# A minibinder against a VOC family protein

The surface covered by this 70-residue minibinder consisted of β-strands and neighboring loops on a VOC family protein from Pseudomonadota, with a mixture of nonpolar and charged side chains. Every structure and binding effect described here, however plausible, was computed rather than measured.

Target sequence: MLAYVTVGTNDLERARGFYRELFALIGVRETFERYDGRYVGFGTEEGVWRFGVAEPYEGGEAHPGSGIMAAIEASDPAQAKALYDKAIELGAICDGPPGPRLKGAVTCAYVRDLDGNKLNFFCHGSEG

Starting binder: MEERLKEVFREFAKEEFDKNGEYVVSVFPLEEGKYRGYLVEVFRVSDGEIALFLMSAENAEKILEAVEAQ

Modelled complex:
């Protein structure tokens, strides 16, 4: 069962700082670390670790997730906007401001993190 | 549930990513402790790009209801 999404970085301390502050808004914290700190996982006390941040391991270089988007669920449109606003404050680049999709069935907001990885903050509904 | 989610996310991918793309959408029910939800994987055939959505069963139901009411 695929339960985890991993994004890459060339600067692990910068990336983990970004995600630490972002995920604090939704009660998600660092819960996993491996490979002498080159892999950091985020989750909750009782949940499985679901989001990882890693430096490239062998001879590779982290590139923006060409073809991978990680969607982060928010509880409602206000939380989706709060995650978006925080990401921008932390230095992320807007890739699509919060707004309705599927004729209002969902709200989506898109950013690229400090390493260019695509993120989508989404939830059901579209009311503000 | 899974088949309805596949259809919705296939439409979502064409709207949000590539209108002309061909997508394979897979939906996996998840039960971990108290959590009930779905992992939705949207795979673009032409180049293998993947979007992953992990959502609660409550949110999945609300999305389906909203789409079907339209």
């Amino acid at each position: 069962m695929l339960a985890y999404v991993t994004v890459g970085t060339n600067d692990l301390e910068r990336a983990r700082g970004f995600y630490r502050e972002l995920f604090a808004l939704i009660g998600v914290r660092e819960t996993f670390e491996r490979y002498d700190g080159r892999y950091v996982g985020f989750g909750t006390e009782e949940g499985v670790w679901r989001f990882g941040v890693a430096e490239p391991y062998e001879g590779g270089e982290a590139h923006p997730g060409s073809g991978i988007m990680a969607a982060i669920e928010a509880s409602d449109p206000a939380q989706a906007k709060a995650l978006y606003d925080k990401a921008i404050e932390l230095g992320a680049i807007c890739d699509g401001p919060p707004g309705p999709r599927l004729k209002g069935a969902v709200t989506c907001a898109y950013v690229r993190d400090l390493d260019g990885n695509k993120l989508n903050f989404f939830c059901h509904g579209s009311e503000g | 549930m899974e088949e309805r989610l596949k259809e919705v996310f296939r439409e979502f991918a064409k709207e949000e990513f590539d209108k002309n793309g061909e997508y394979v959408v897979s939906v996996f029910p998840l039960e971990e402790g108290k959590y009930r939800g779905y992992l939705v994987e949207v795979f673009r055939v032409s180049d293998g790009e993947i979007a992953l959505f992990l959502m609660s069963a409550e949110n999945a139901e609300k999305i389906l209801e909203a789409v079907e009411a339209q």

Each mutant was made from the running best, and its changes were carried forward only if it improved on that design.

## I50T and S56R

Binder Ile50 and Ser56, both in strand 3, had no assignable contacts because the starting design could not be placed reliably. The double mutant was a keeper, predicted to bind better. Thr50 paired backbone to backbone with target Gly67 and Met69, and the Arg56 backbone hydrogen-bonded to target Glu73. Strand pairing apparently positioned the binder, though neither change could be credited alone.

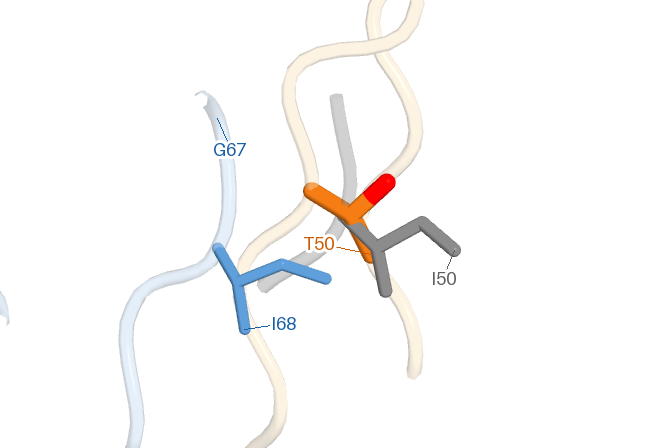
I50T beside target Gly67 and Ile68, with the old side chain gray, the new orange and target residues blue. The close-ups each come from a single predicted structure, whose polar contacts are dashed; the text follows the consensus of the predictions, so the two can differ.

## E32L and M55K

Binder Glu32 in strand 1 formed a salt bridge with target Arg50, and Met55 in strand 3 rested against target Phe122. Versus the running best, this mutant was probably a far weaker binder. No dependable complex emerged, plausibly because it lost a charge pair and brought charge into a nonpolar contact.

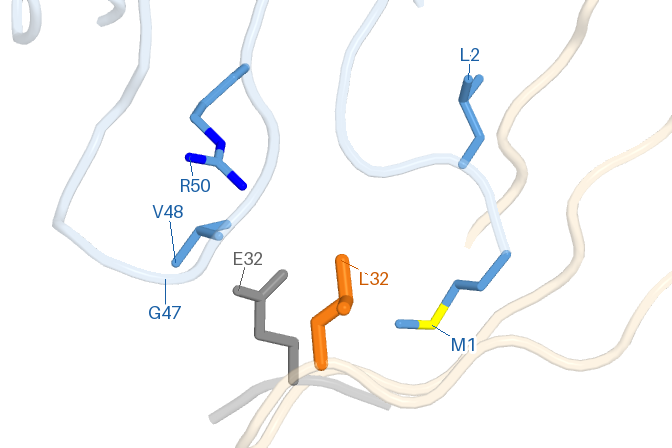
E32L near target Val48 and Arg50.

## L30S and L54V

Binder Leu30 in strand 1 had no lasting contact, while Leu54 in strand 3 lay against target Arg50. The changes spared predicted affinity and were not retained. Ser30 hydrogen-bonded to that arginine, perhaps compensating for the shorter Val54, which only grazed it.

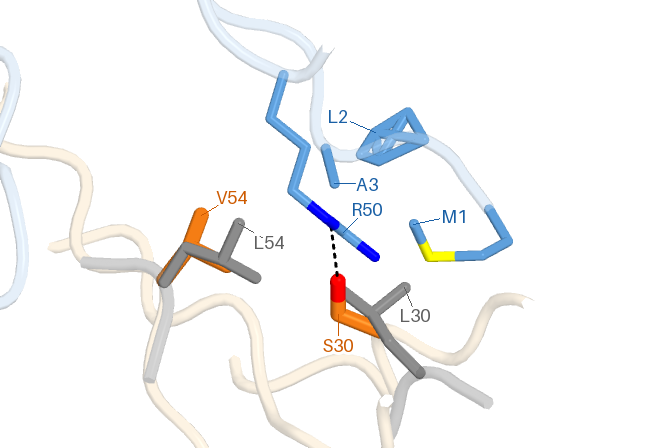
L30S and L54V near target Leu2 and Arg50.

## E16D and E49I

Binder Glu16 in helix 1 made a salt bridge to target Arg101 and a hydrogen bond to target Tyr110; Glu49 in strand 3 brushed target Gly67 and Lys118. As modeled, the pair left binding unaffected and was set aside. Asp16 preserved both interactions, suggesting that a shorter acid sufficed, and Ile49 settled against target Gly67.

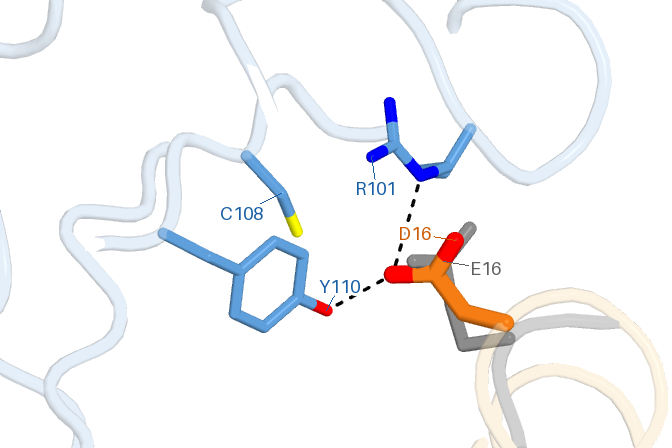
E16D beside target Arg101 and Tyr110.

## E15W, E16Y and A51V

In binder helix 1, Glu15 hydrogen-bonded to the target's Leu102 backbone and Glu16 held its Arg101 and Tyr110; Ala51 in strand 3 touched target Met69. The prediction was a severe regression from the running best. The binder lost its defined placement, possibly because aromatic rings could not replace the carboxylates, or because valine crowded the paired strand.

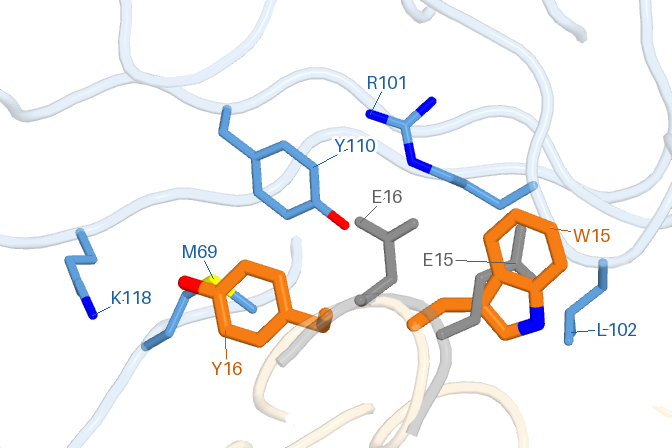
E15W and E16Y near target Arg101, Leu102 and Tyr110.

## E49F and L64V

Binder Glu49 skimmed target Gly67 and Lys118, and Leu64 in helix 2 had no stable partner. In the modeled complex, these changes greatly enhanced affinity and were kept. Phe49 covered target Gly67 and Met69, while Val64 remained unengaged. Binder Glu15 gained packing against target Leu102, and binder Phe12 left target Arg101. The new ring likely mattered most, since glycine leaves backbone exposed for a flat side chain to cover.

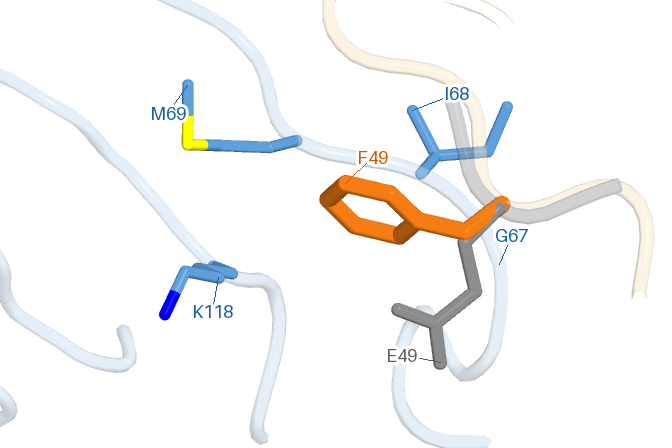
E49F beside target Gly67 and Met69.

## E11L, K34S and V45K

Binder Glu11 in helix 1 leaned on target Leu102, whereas loop residues Lys34 and Val45 made no persistent contact. Predicted to bind better, this mutant became the running best. Leu11 only grazed that leucine and the loop positions stayed free, so the contacts did not explain the gain.

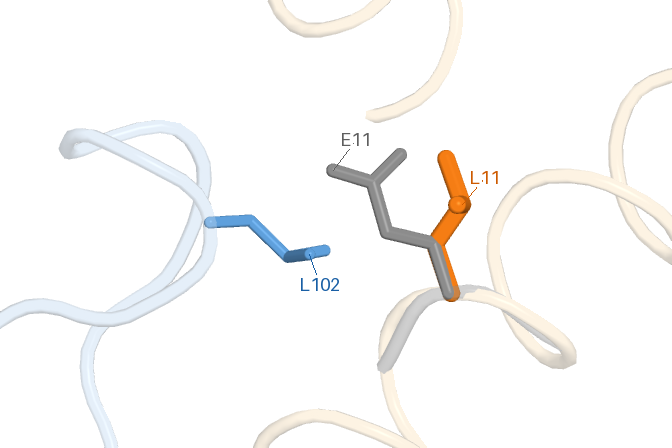
E11L beside target Leu102.

## L30I and L54V

Binder Leu30 still lacked a partner, and Leu54 lay against target Tyr4 and Arg50. This mutant was probably a weaker binder than the running best. Both new side chains reached target Tyr4, but binder Leu52 lost that contact and Val54 lost the arginine. Unlike the earlier serine, Ile30 offered no hydrogen bond that might compensate.

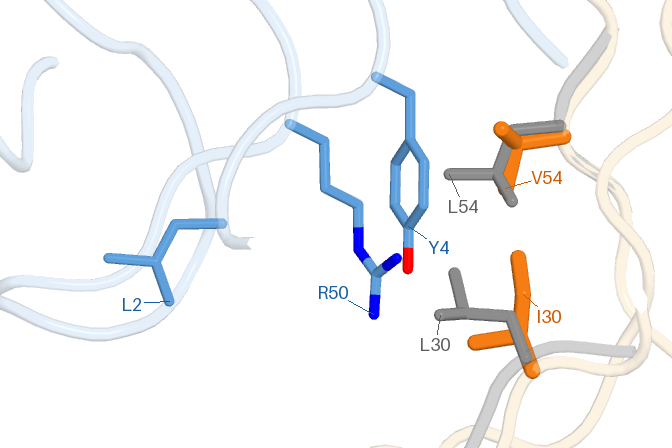
L30I and L54V near target Tyr4 and Arg50.

## E16A, F49Y and L52Q

Binder Glu16 held target Arg101 and Tyr110, Phe49 covered target Gly67 and Met69, and Leu52 in strand 3 met target Tyr4 and Val5. The changes badly compromised predicted affinity. Ala16 lost the salt bridge and hydrogen bond, Tyr49 lost the methionine, and Gln52 kept only backbone bonds to target Met69 and Ala71. Strand pairing seemed to need side-chain support.

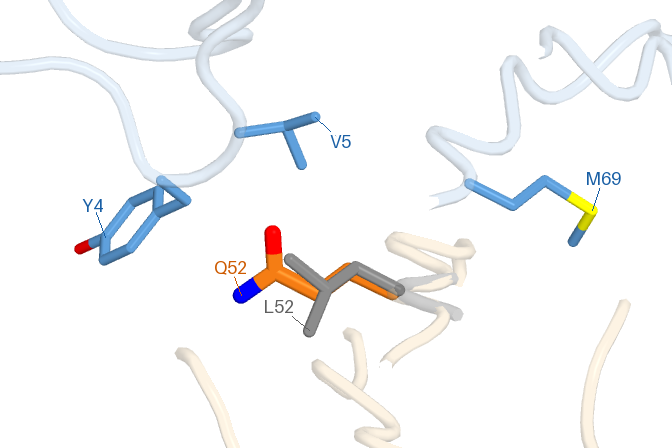
L52Q near target Tyr4, Val5 and Met69.

## L11E, F49S and T50I

Binder Leu11 grazed target Leu102, while Phe49 and Thr50 engaged target Gly67 and Met69 through packing and backbone bonds, respectively. When modeled, the combination appeared to impair binding severely. Glu11 regained its packing and Ile50 stayed paired, but Ser49 lost the methionine and binder Leu52 left target Tyr4. Reduced nonpolar burial was a likely cause.

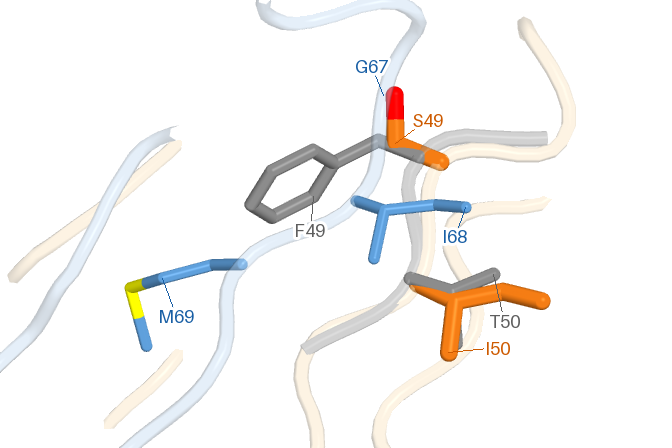
F49S and T50I beside target Gly67, Ile68 and Met69.

## E7K, F9M and N59T

Binder Glu7 and Phe9 in helix 1 had no regular target contacts; Asn59 in helix 2 hydrogen-bonded to target Glu73 and His124. The result was a predicted improvement, and all three changes were carried forward. Lys7 and Met9 stayed unengaged, while Thr59 both bonded to and packed against the glutamate. Binder Leu30, Glu32 and Tyr35 closed onto target Val48, suggesting a broader adjustment of fit.

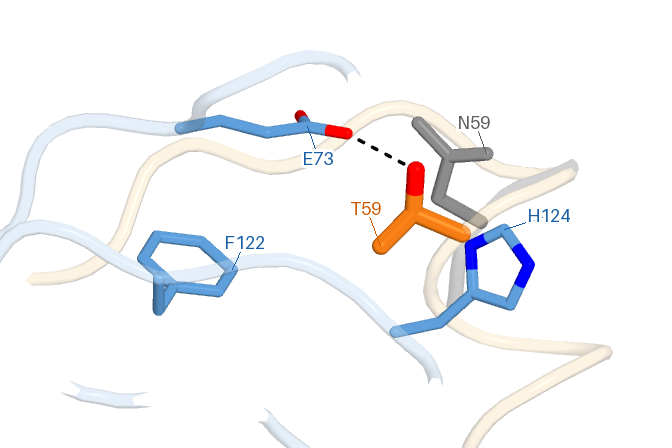
N59T near target Glu73 and His124.

## T50N and F53V

In binder strand 3, Thr50 paired with the target backbone and Phe53 spanned target Met69, Ala71 and Phe122. In the computed complex, the changes reduced affinity. Asn50 stayed paired, but Val53 no longer reached the methionine, and packing around target Val48 disappeared. Valine was probably too small for this patch.

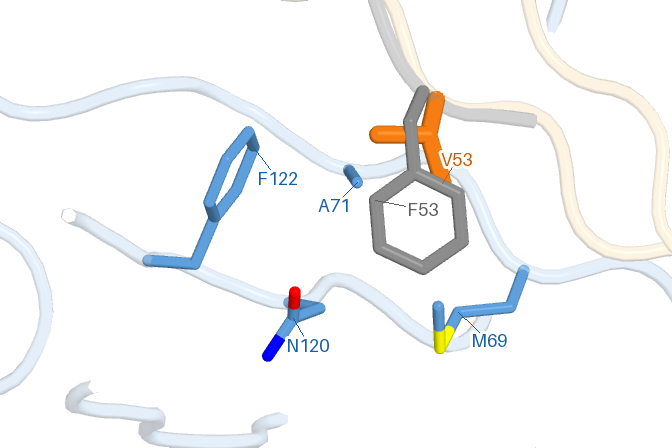
F53V near target Met69, Ala71 and Phe122.

## F49W and T50F

Binder Phe49 and Thr50 both engaged target Gly67 and Met69. This mutant was dropped, with far worse predicted binding. Trp49 kept both partners, whereas Phe50 met target Ile68 and lost the backbone bond to the glycine. Contacts with target Leu102 and Val48 also thinned, so the added bulk may have shifted the binder.

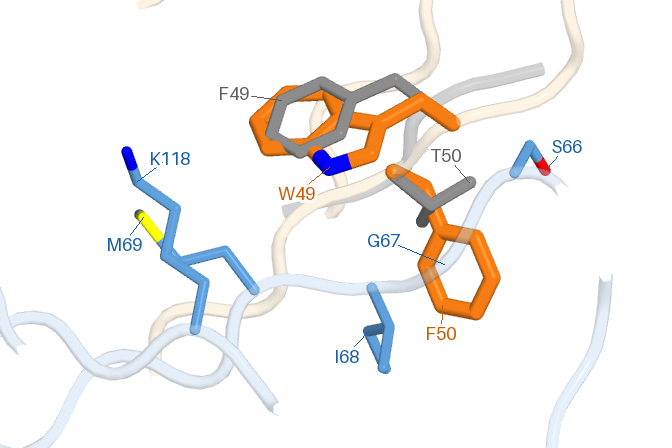
F49W and T50F beside target Gly67, Ile68 and Met69.

## L39V and L54A

Binder Leu39 in strand 2 touched target Tyr4, and Leu54 touched target Tyr4 and Trp49. Against the running best, the mutant was expected to be the weaker binder. Val39 scarcely reached the tyrosine and Ala54 lost the tryptophan, suggesting that these rings needed longer nonpolar partners.

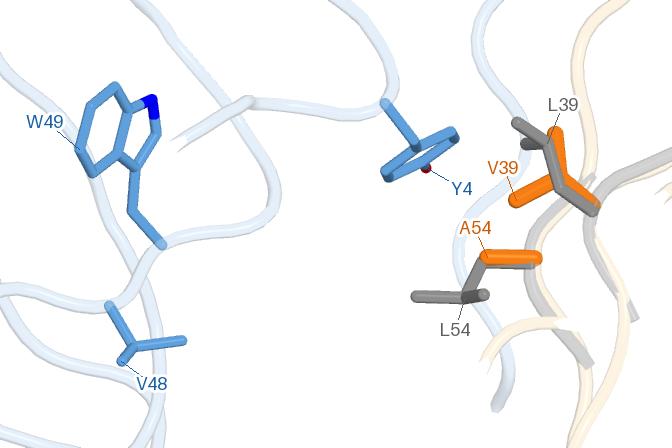
L39V and L54A near target Tyr4 and Trp49.

## F49M and A51S

Binder Phe49 and Ala51 shared target Met69. Replacing them compromised predicted affinity. Met49 retained only target Gly67, Ser51 still touched target Met69, and packing around target Val48 was lost. A flexible chain and a hydroxyl probably suited this nonpolar spot less well.

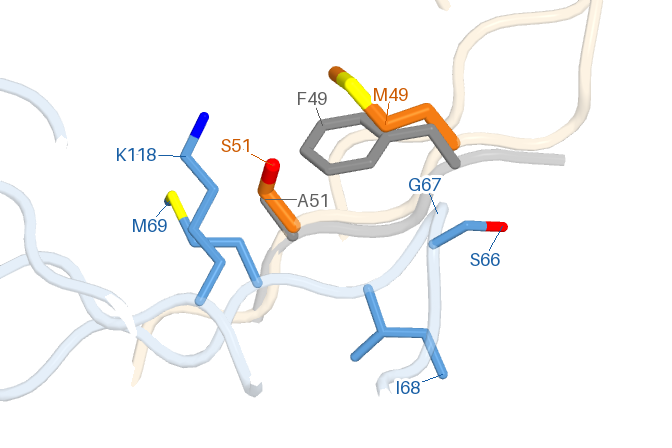
F49M and A51S beside target Gly67 and Met69.

## Y35F and I63V

Binder Tyr35 in strand 2 rested on target Val48, and Ile63 in helix 2 on target Val106 and His124. In the model, the pair appeared to impair binding. Val63 kept both partners, but Phe35 merely brushed target Arg50. Lost packing at target Val48 and Trp49 seemingly outweighed new contacts with target Arg50 and Glu73.

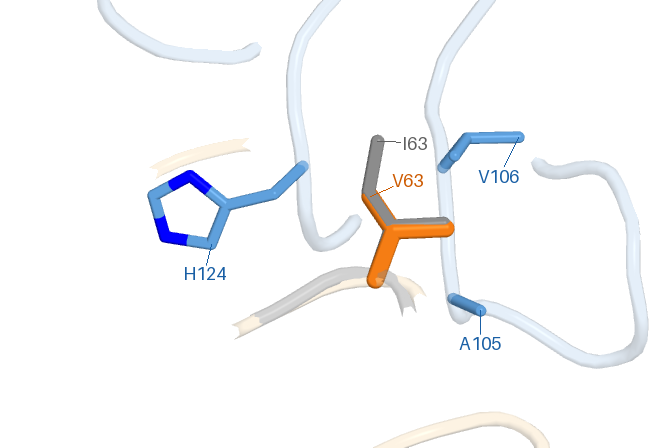
I63V near target Val106 and His124.

## E15D, L54I and R56L

Binder Glu15 engaged target Leu102, Leu54 met target Tyr4 and Trp49, and Arg56 now formed a salt bridge with target Glu73. The computed outcome was a large regression. Asp15 lost its hydrogen bond, Ile54 exchanged the tryptophan for target Arg50, and Leu56 kept only its backbone bond. The missing polar interactions plausibly contributed.

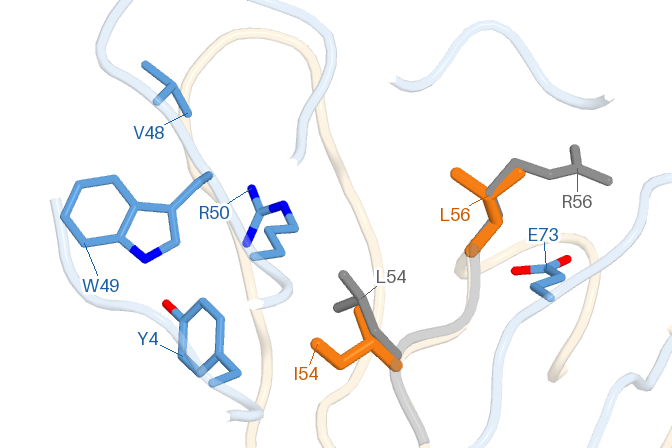
L54I and R56L near target Trp49, Arg50 and Glu73.

## S34K and T59N

Binder Ser34 by now hydrogen-bonded to target Glu46, and Thr59 held target Glu73. Restoring the starting residues was predicted to reduce affinity. Lys34 found no partner, while Asn59 kept a bond to target Glu73 and touched target His124. The lost loop bond and vanished packing around target Val48 offered possible reasons.

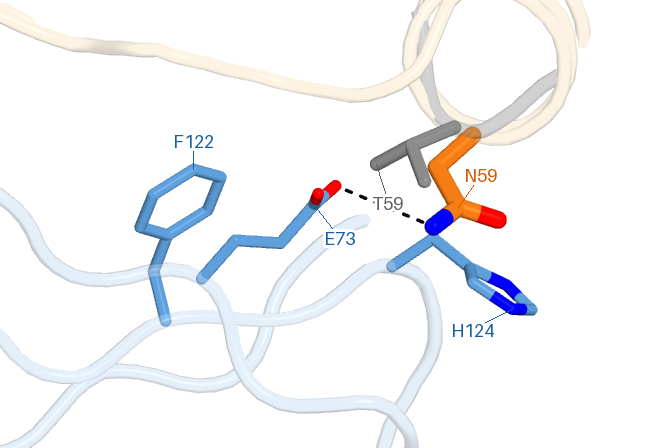
T59N near target Glu73 and His124.

## F53V, M55E and R56K

Binder Phe53 and Met55 shared target Phe122, and Arg56 paired with target Glu73. Predicted to bind far worse, the mutant was discarded. It could not be positioned reliably, perhaps because shrinking one nonpolar side chain and charging another undermined strand 3's packing.

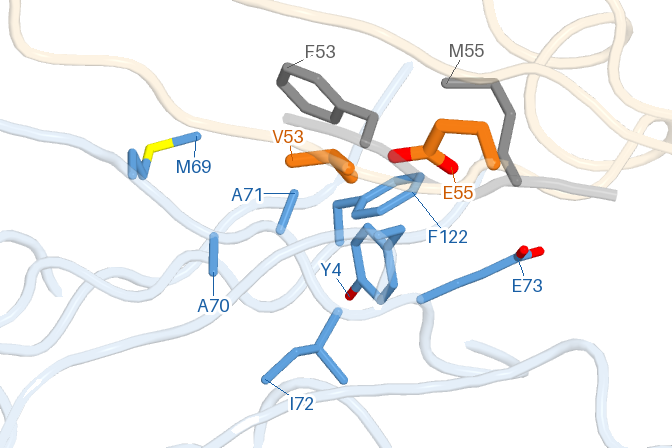
F53V and M55E laid onto the earlier design's pose, near target Met69, Ala71 and Phe122.

## What the target wanted from a binder

The overall best design combined E7K, F9M, E11L, K34S, V45K, E49F, I50T, S56R, N59T and L64V. It had a confidently modeled interface and far better predicted binding than the start.

Final binder: MEERLKKVMRLFAKEEFDKNGEYVVSVFPLEEGSYRGYLVEVFRKSDGFTALFLMRAETAEKIVEAVEAQ

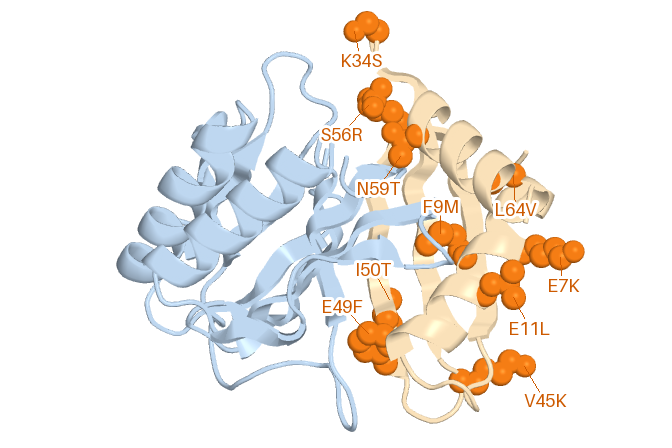
The final complex, with the target pale blue, the binder pale orange and side chains differing from the start as orange spheres.

The predictions favored a binder strand paired through Thr50 and Leu52 with target Gly67, Met69 and Ala71. Nonpolar side chains supported it: Phe49, small Ala51 and Phe53 around target Met69, Met55 on target Phe122, and Leu39 and Leu54 on target Tyr4.

Around this center, they favored a binder acid at position 16 for target Arg101 and Tyr110, Glu15 for the target's Leu102 backbone, Glu32 for target Arg50, and Arg56 and Thr59 for target Glu73. Binder Ser34 and Tyr35 engaged the target loop at Glu46 and Val48.

They disfavored mutants that put charge at binder position 55, added bulk at 50, shortened the side chain at 53, replaced Phe49 in the later designs, or removed the acid at 16. Because changes always came in groups, each single-position preference remained an inference.